# Side-chain replacements in a minibinder against 4-diphosphocytidyl-2-C-methyl-D-erythritol kinase

The target was 4-diphosphocytidyl-2-C-methyl-D-erythritol kinase from Alphaproteobacteria. The site comprised an N-terminal loop and strand, a neighbouring strand, and a helix end with nearby loops.

Target sequence: MITAVNAAEPASVPVFAPAKLNLFLHVLGRRPDGYHDLESLFVFLDVGDRLHFEPADSTAADLVLDPDPGIPREQNLIWRALERVRALEPRLPQPRIRVEKALPMQAGLGGGSADAAAVVHWAEGLFPGVDFRGAVAGLGADLPPAMDQQARVWRGTGDVPGDLVTDLAGTPVLLLKPVGGVSTAACFQRLDPGAPAPSPDFSGSSRAWLPATRNDLEAPARALNPDIGAALDALGGAAGEPWLVRMTGSGSTCFALYNEKGPRDAALEAVQRRFPGWWTAAAEIL

Starting minibinder, 85 residues: MKKNISKFAKRNRLSAKEIRSMAKYLAEWLGRYHEEIKEAIKKGDPLGEYYLDFLEESLDLLEEYGKEEDKEIIKKEREFIKKFR

Backbone model:
Amino acid sequence: MITAVNAAEPASVPVFAPAKLNLFLHVLGRRPDGYHDLESLFVFLDVGDRLHFEPADSTAADLVLDPDPGIPREQNLIWRALERVRALEPRLPQPRIRVEKALPMQAGLGGGSADAAAVVHWAEGLFPGVDFRGAVAGLGADLPPAMDQQARVWRGTGDVPGDLVTDLAGTPVLLLKPVGGVSTAACFQRLDPGAPAPSPDFSGSSRAWLPATRNDLEAPARALNPDIGAALDALGGAAGEPWLVRMTGSGSTCFALYNEKGPRDAALEAVQRRFPGWWTAAAEIL
Amino acid sequence: MKKNISKFAKRNRLSAKEIRSMAKYLAEWLGRYHEEIKEAIKKGDPLGEYYLDFLEESLDLLEEYGKEEDKEIIKKEREFIKKFR
């Protein structure tokens, strides 16, 4: 019975789900279970998805994504995380979760894991004494970093927290994603890393040690999608003198780090003109 | 600590409109659970005091960012808090 005079938006709890970057990713070896041991620096960006936890129209929870990716609800990490946190704390409301998707799917930006982490953060806000992070254990390899949301080195399969890196906040970032993606599984199948990279000495300036690191998934990803090579070349050749250019995760998104926003913005304009169909974003490290 | 919603708002880069929306949601949600909050306080469960602080912060933000239509819930929930403070 709401009239036009009462057409205020429904009350909601908004949660930001930041994109991640892997500033480096070293494959240290293959585990007996077939997964790989990694060492990777995760950082989080001021671009991402936004989730709105609203009162449900019914007694059951609901999930609405805009745009809708077409993934069955039961396979969506957001829904699975909601099931886990509500199983642990049944007093949680049954929300309608409305998701504003800003990040491209399967782009090496961790959008799905960030969205699922937002469910955990929503639950923690309502019941701060409950171990919701334990409830979602095992749902996804990138979920522990996504719940942490700090510039931090991670090891294991991406689930063992390591050193904080404290000198990167505010760093201007340019993101460039070619149209096509890359299968993470296919990247690992093609992986030929040679000797594992040594762990950096994190006690120094990140500007000093990051250039000596690499993303071990980059070579196999480039072989599977040559547009990754084109993206890296464009970022490296753009004006503004980026100090690091790399693929994030298994791709296909590539990133460039800058000292100043002005040069980053000029480079953004250049890559948008050159690749009008490719996804781009300007961001900063949080 | 009493600034949980403000920390959440900063972390999530919320606008004033979003802060009002969240404060309203939380006040309405907690308003459904007055009996559970009373019982938690009676039992010495720290969650009871946490929810009173949370409700109080929600109402403070709703007074700051809210509209005329929010006055009724603010009044109702302030009266509930008075029973304990």
């Amino acid at each position: 019975m709401i009239t036009a005079v009462n057409a205020a938006e429904p009350a909601s709890v908004p949660v930001f789900a930041p994109a991640k970057l892997n500033l480096f990713l070293h494959v240290l070896g293959r585990r007996p279970d077939g997964y790989h041991d990694l060492e990777s620096l995760f950082v989080f960006l001021d671009v991402g998805d936004r989730l709105h936890f609203e009162p449900a129209d019914s007694t059951a929870a609901d999930l609405v994504l805009d745009p809708d990716p077409g993934i069955p609800r039961e396979q969506n990490l957001i829904w699975r995380a909601l099931e886990r946190v509500r199983a642990l704390e049944p007093r949680l409301p049954q929300p309608r979760i409305r998701v504003e998707k800003a990040l491209p799917m399967q782009a090496g930006l961790g959008g799905g894991s960030a969205d699922a982490a937002a469910v955990v953060h929503w639950a923690e806000g309502l019941f701060p004494g409950v171990d919701f992070r334990g409830a979602v254990a095992g749902l996804g390899a990138d979920l522990p970093p996504a719940m942490d949301q700090q510039a931090r080195v991670w090891r294991g399969t991406g689930d063992v927290p390591g050193d904080l890196v404290t000198d990167l906040a505010g760093t201007p970032v340019l993101l460039l994603k070619p149209v096509g993606g890359v299968s993470t599984a296919a990247c690992f199948q093609r992986l030929d890393p040679g000797a594992p990279a040594p762990s950096p000495d994190f006690s120094g300036s990140s500007r000093a040690w990051l250039p000596a690191t690499r993303n071990d998934l980059e070579a196999p990803a480039r072989a599977l999608n040559p547009d990754i090579g084109a993206a890296l070349d464009a970022l490296g050749g753009a004006a503004g003198e980026p100090w690091l250019v790399r693929m994030t995760g298994s791709g296909s998104t590539c990133f460039a780090l800058y000292n100043e926003k002005g040069p980053r913005d000029a480079a953004l304009e250049a890559v948008q003109r050159r690749f009008p169909g490719w996804w781009t974003a300007a961001a900063e490290i949080l | 600590m009493k600034k949980n919603i403000s920390k959440f708002a900063k972390r999530n880069r919320l606008s004033a409109k979003e802060i009002r929306s969240m404060a309203k949601y939380l006040a309405e949600w907690l308003g459904r659970y007055h009996e559970e909050i009373k019982e938690a306080i009676k039992k010495g469960d720290p969650l009871g005091e946490y929810y009173l602080d949370f409700l109080e912060e929600s109402l403070d933000l709703l007074e700051e960012y809210g509209k005329e239509e929010d006055k009724e819930i603010i009044k109702k929930e302030r009266e509930f808090i008075k029973k304990f403070r």

All structures and effects on binding were predicted computationally, and none was measured.

## 1. E18R

The E18R mutant scored below the starting design, which remained the template. In binder helix 2, Glu18 had rested against target Pro14 and formed a salt bridge with target Arg50. The mutant could not be placed reliably, perhaps because arginine turned an attractive charge pair into a repulsive one.

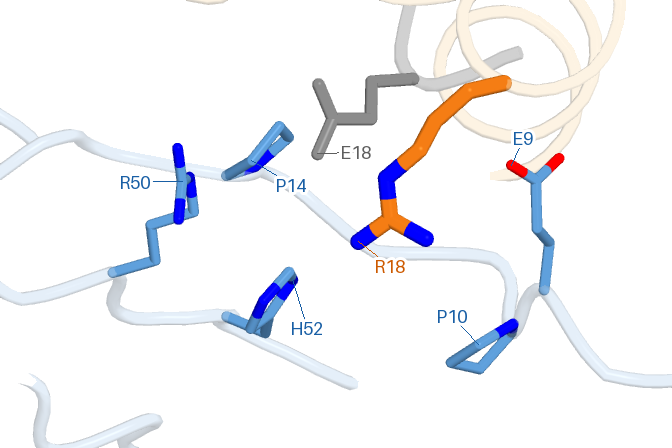
E18R near target Pro14 and Arg50, with the old side chain gray, the new one orange and target residues blue. In every panel, a dashed line is a polar contact in that particular model; the text follows the consensus of the predictions, so the two can differ.

## 2. M22L

M22L, in helix 2, gave a predicted gain and became the template. Like methionine, leucine made a backbone hydrogen bond with target Ser12 and touched target Val13. Its contact with target Pro14 lapsed, as did that between binder Phe8 and target Val15. These losses did not explain the gain, although the less flexible leucine may have been easier to hold in place.

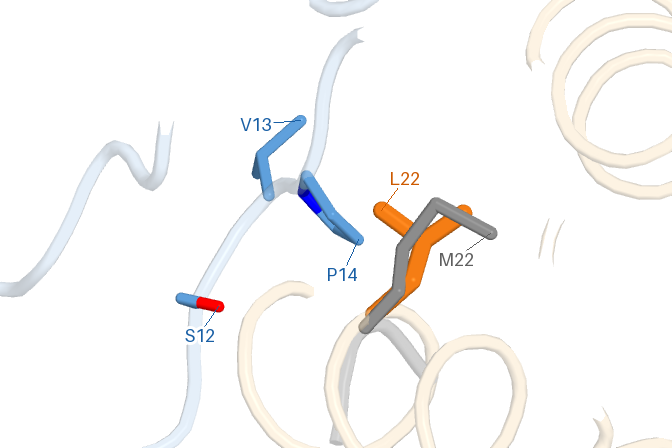
M22L beside target Ser12, Val13 and Pro14.

## 3. S21A

S21A scored far below the template and was dropped. Ser21, in binder helix 2, had hydrogen-bonded to both the backbone and the side chain of target Ser12. Alanine lacks the hydroxyl, but without a dependable model of the mutant complex, the cause remained uncertain.

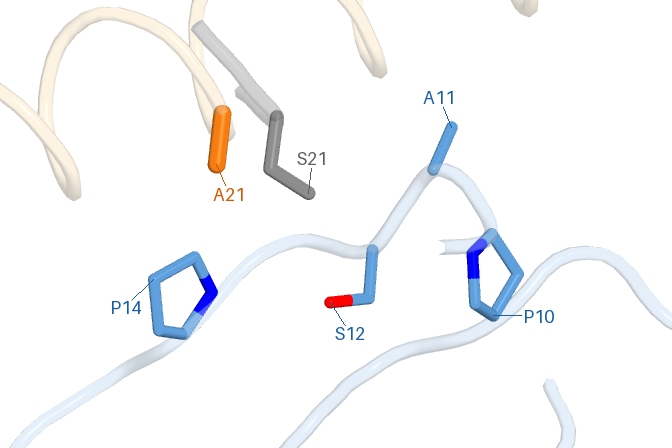
S21A with target Pro10, Ala11, Ser12 and Pro14.

## 4. L47P

A large predicted loss followed L47P, which was discarded. Leu47, in binder helix 3, had only grazed target Arg91, yet the mutant had no well-defined binding position. Proline lacks a backbone amide hydrogen and may have distorted the helix.

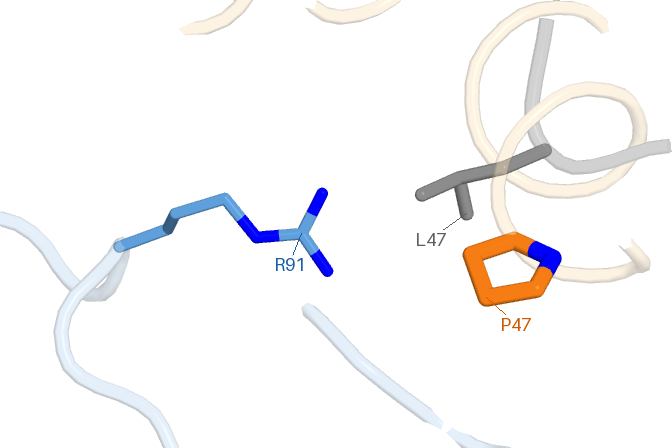
L47P and target Arg91.

## 5. R13N and L14A

Together, R13N and L14A scored far below the template, and neither was kept. In the binder loop between helices 1 and 2, Arg13 had lain against target Phe16 and Leu14 against target Pro14. The mutant's placement was uncertain. Shorter side chains plausibly covered this nonpolar strand surface less well, but their effects could not be separated.

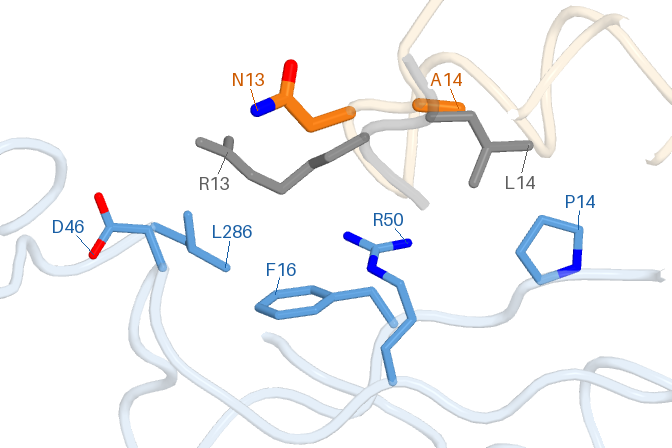
R13N and L14A, laid onto the earlier design's pose, near target Pro14 and Phe16.

## 6. L26I

The L26I mutant scored above the template and replaced it. At this helix 2 position, leucine and isoleucine both made only marginal contact with target Leu126. The interface contacts therefore offered no explanation, though packing within the binder might have changed.

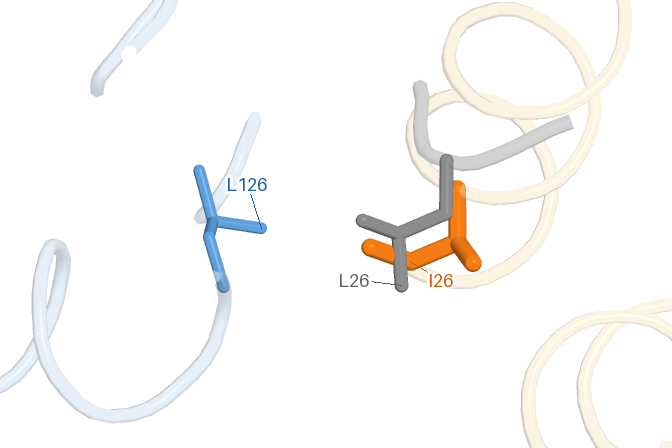
L26I next to target Leu126.

## 7. L22Q

L22Q produced a large predicted loss and was set aside. Binder Leu22 had combined a backbone hydrogen bond to target Ser12 with packing against target Val13, whereas the mutant yielded no trustworthy complex. Glutamine offers the same backbone, so its polar amide was probably a poor match for the nonpolar surface.

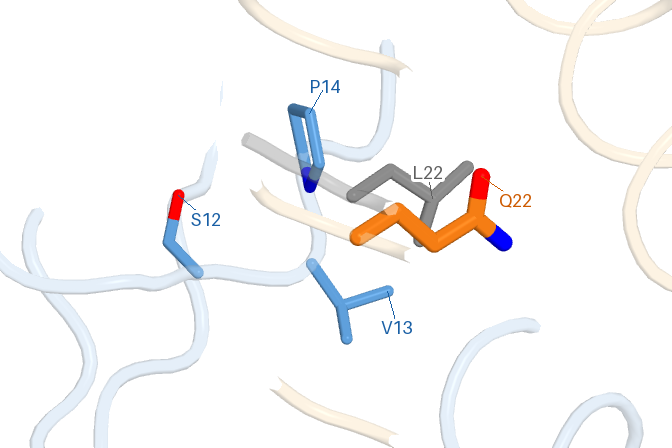
L22Q facing target Ser12, Val13 and Pro14.

## 8. E18S and E28P

The mutant carrying E18S and E28P, both in helix 2, scored far below the template and was not retained. Binder Glu18 had contacted target Pro14 and paired with target Arg50, while binder Glu28 had merely brushed target Ala11. No reliable arrangement emerged for the mutant. Removing the salt bridge, putting proline in a helix, or both could have been responsible.

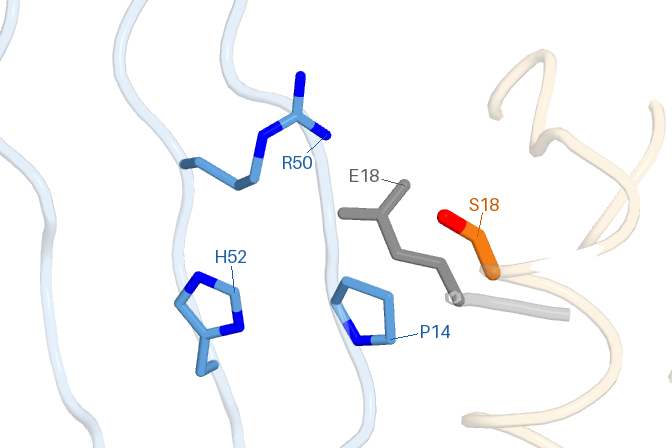
E18S with target Pro14, Arg50 and His52.

## 9. L14V and S21A

Combining L14V with S21A brought a predicted gain, and both entered the template. Binder Val14 preserved the loop's contact with target Pro14, and binder Ala21 bonded to the backbone of target Ser12 through its own backbone. Elsewhere, binder Tyr25 gained a hydrogen bond to target Trp122, and binder Tyr33 and Leu47 reached target Phe127 and Pro128, respectively. Binder Glu18 lost its packing against target Arg50 but kept the salt bridge.

The serine hydroxyl was thus dispensable here. Since S21A alone had given a large predicted loss, its effect apparently depended on context, which now included L14V and L26I.

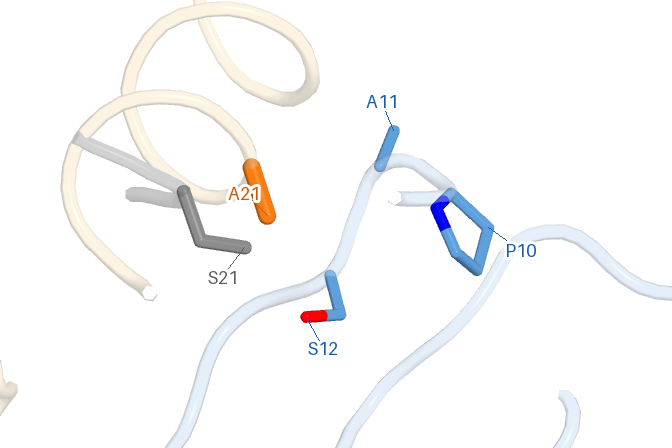
S21A alongside target Pro10, Ala11 and Ser12.

## 10. E18D and A21V

E18D with A21V caused a large predicted loss, leaving the template unchanged. Binder Glu18 had engaged target Pro14 and Arg50, and binder Ala21 the backbone of target Ser12. The mutant could not be positioned with confidence. Aspartate may have been too short for the salt bridge, or branched valine awkward in a helix so near the target, but neither was tested alone.

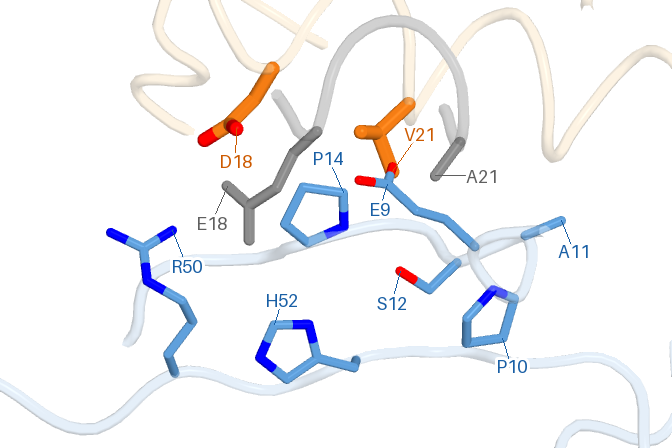
E18D and A21V near target Ser12, Pro14 and Arg50.

## 11. V14M

V14M scored far below the template, so valine stayed. Binder Val14 had sat against target Pro14, and methionine left the binding position unresolved. As leucine and valine had both been accommodated, this loop position may have suited a compact, branched side chain better than a long, flexible one.

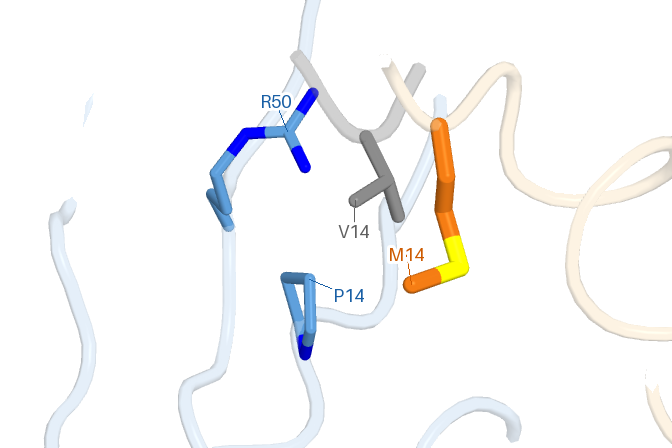
V14M beside target Pro14 and Arg50.

## 12. A21E

For A21E, the result was a large predicted loss, and alanine was retained. Binder Glu21 kept the backbone hydrogen bond with target Ser12 but brought a negative charge close to target Glu9. The salt bridge from binder Lys67 to that glutamate disappeared, along with the contact between binder Tyr33 and target Phe127. Charge repulsion was a likely cause.

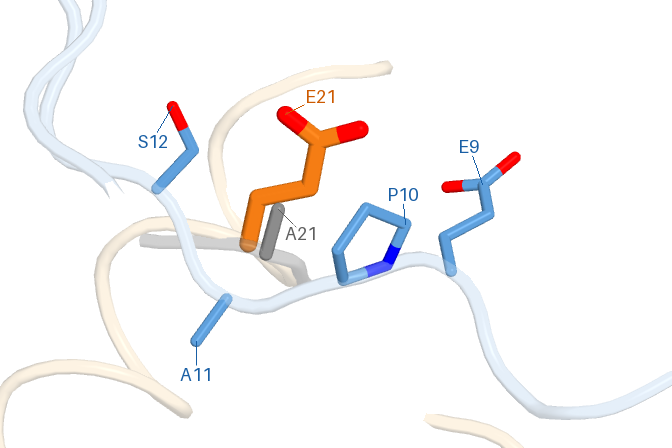
A21E with target Glu9, Pro10, Ala11 and Ser12.

## 13. L22G

The L22G mutant scored far below the template and was dropped. In that template, binder Leu22 covered target Val13 and Pro14 and bonded to the backbone of target Ser12. Glycine gave no dependable complex, probably because it removed the nonpolar side chain, and it may also have loosened helix 2.

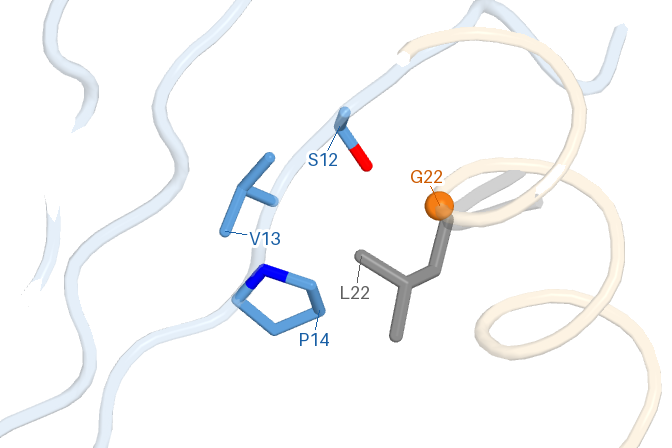
L22G, laid onto the earlier design's pose, with target Ser12, Val13 and Pro14.

## 14. L22A

L22A led to a large predicted loss and was not adopted. Binder Ala22 kept the backbone bond to target Ser12 but no longer reached target Val13 or Pro14. Binder Arg13, Glu18 and Tyr33 also lost packing against target Phe16, Pro14 and Phe127, respectively. New contacts from binder Asn12 to target Phe16 and binder Lys17 to target Glu9 did not compensate. Because alanine favors helices, missing hydrophobic bulk seemed the likeliest explanation.

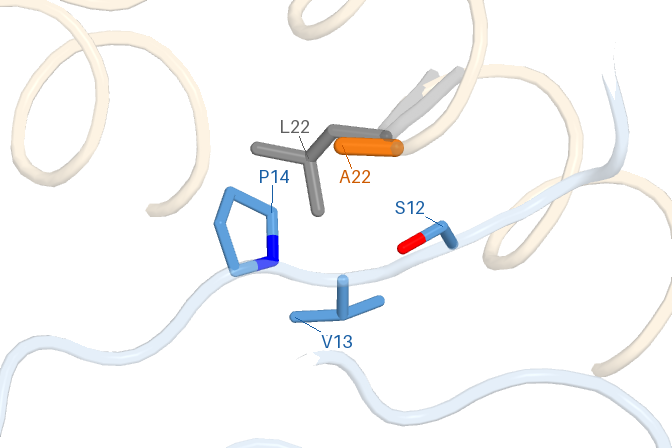
L22A next to target Ser12, Val13 and Pro14.

## 15. F54M

With F54M, the binder scored above the template, and the replacement was carried forward. At this helix 3 position, phenylalanine and methionine each only skimmed target Gly125, so the contacts left the predicted gain unexplained.

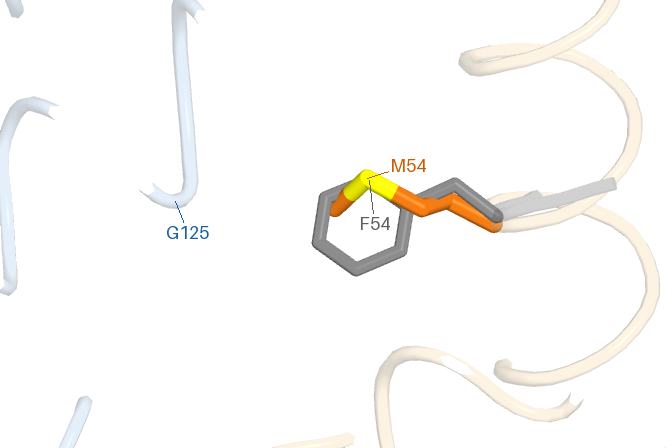
F54M and target Gly125.

## 16. E18N

E18N gave a large predicted loss, and glutamate was kept. Whereas binder Glu18 had touched target Pro14 and paired with target Arg50, asparagine made no persistent target contact. Being shorter and neutral, it presumably lacked both the reach and the charge for that pairing.

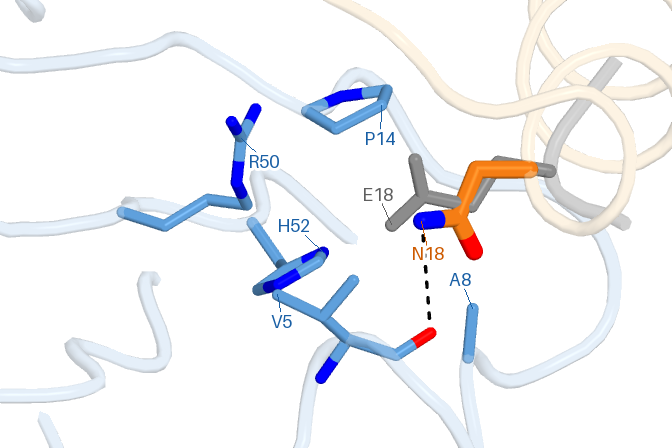
E18N near target Pro14, Arg50 and His52.

## The resulting design and the target's preferences

The best design carried L14V, S21A, M22L, L26I and F54M. It scored far above the start, and its interface was predicted with confidence.

Final sequence: MKKNISKFAKRNRVSAKEIRALAKYIAEWLGRYHEEIKEAIKKGDPLGEYYLDMLEESLDLLEEYGKEEDKEIIKKEREFIKKFR

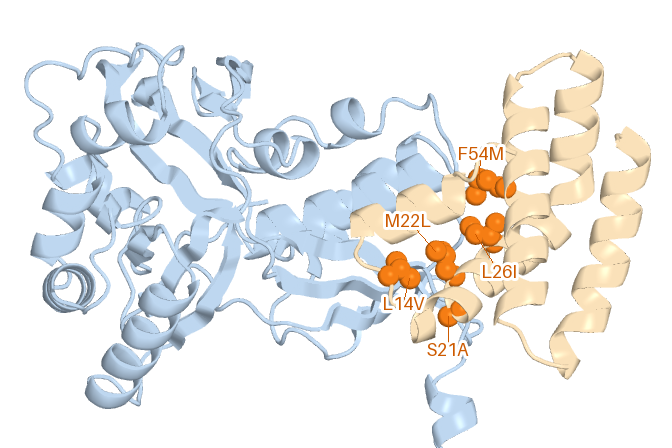
The whole final complex, with the target pale blue, the binder pale orange and side chains differing from the start as orange spheres.

Along the target's N-terminal loop and strand, the predictions favored leucine at binder position 22, covering target Val13 and Pro14, and a branched hydrophobic residue at binder position 14. Binder positions 21 and 22 made backbone bonds to target Ser12, with a small residue preferred at 21: serine or, in the later context, alanine. Glutamate was favored at binder position 18, opposite target Arg50.

Other modelled contacts were not tested individually. Binder Phe8, Asn12 and Arg13 lined the target strand, and binder Arg20 and Lys67 paired with target Glu9. Binder Tyr25 spanned target Ala11 to Val13, Glu54, Pro55 and Trp122, while the binder's aromatic Trp29, Tyr33, Tyr50 and Tyr51 engaged target Gly125 to Pro128.

At the margins, the predictions preferred binder Ile26 and Met54, for unclear reasons. They disfavored a positive or neutral residue at binder position 18, a negative charge near target Glu9, a small or polar residue at binder position 22, methionine at 14, and proline in the interface helices.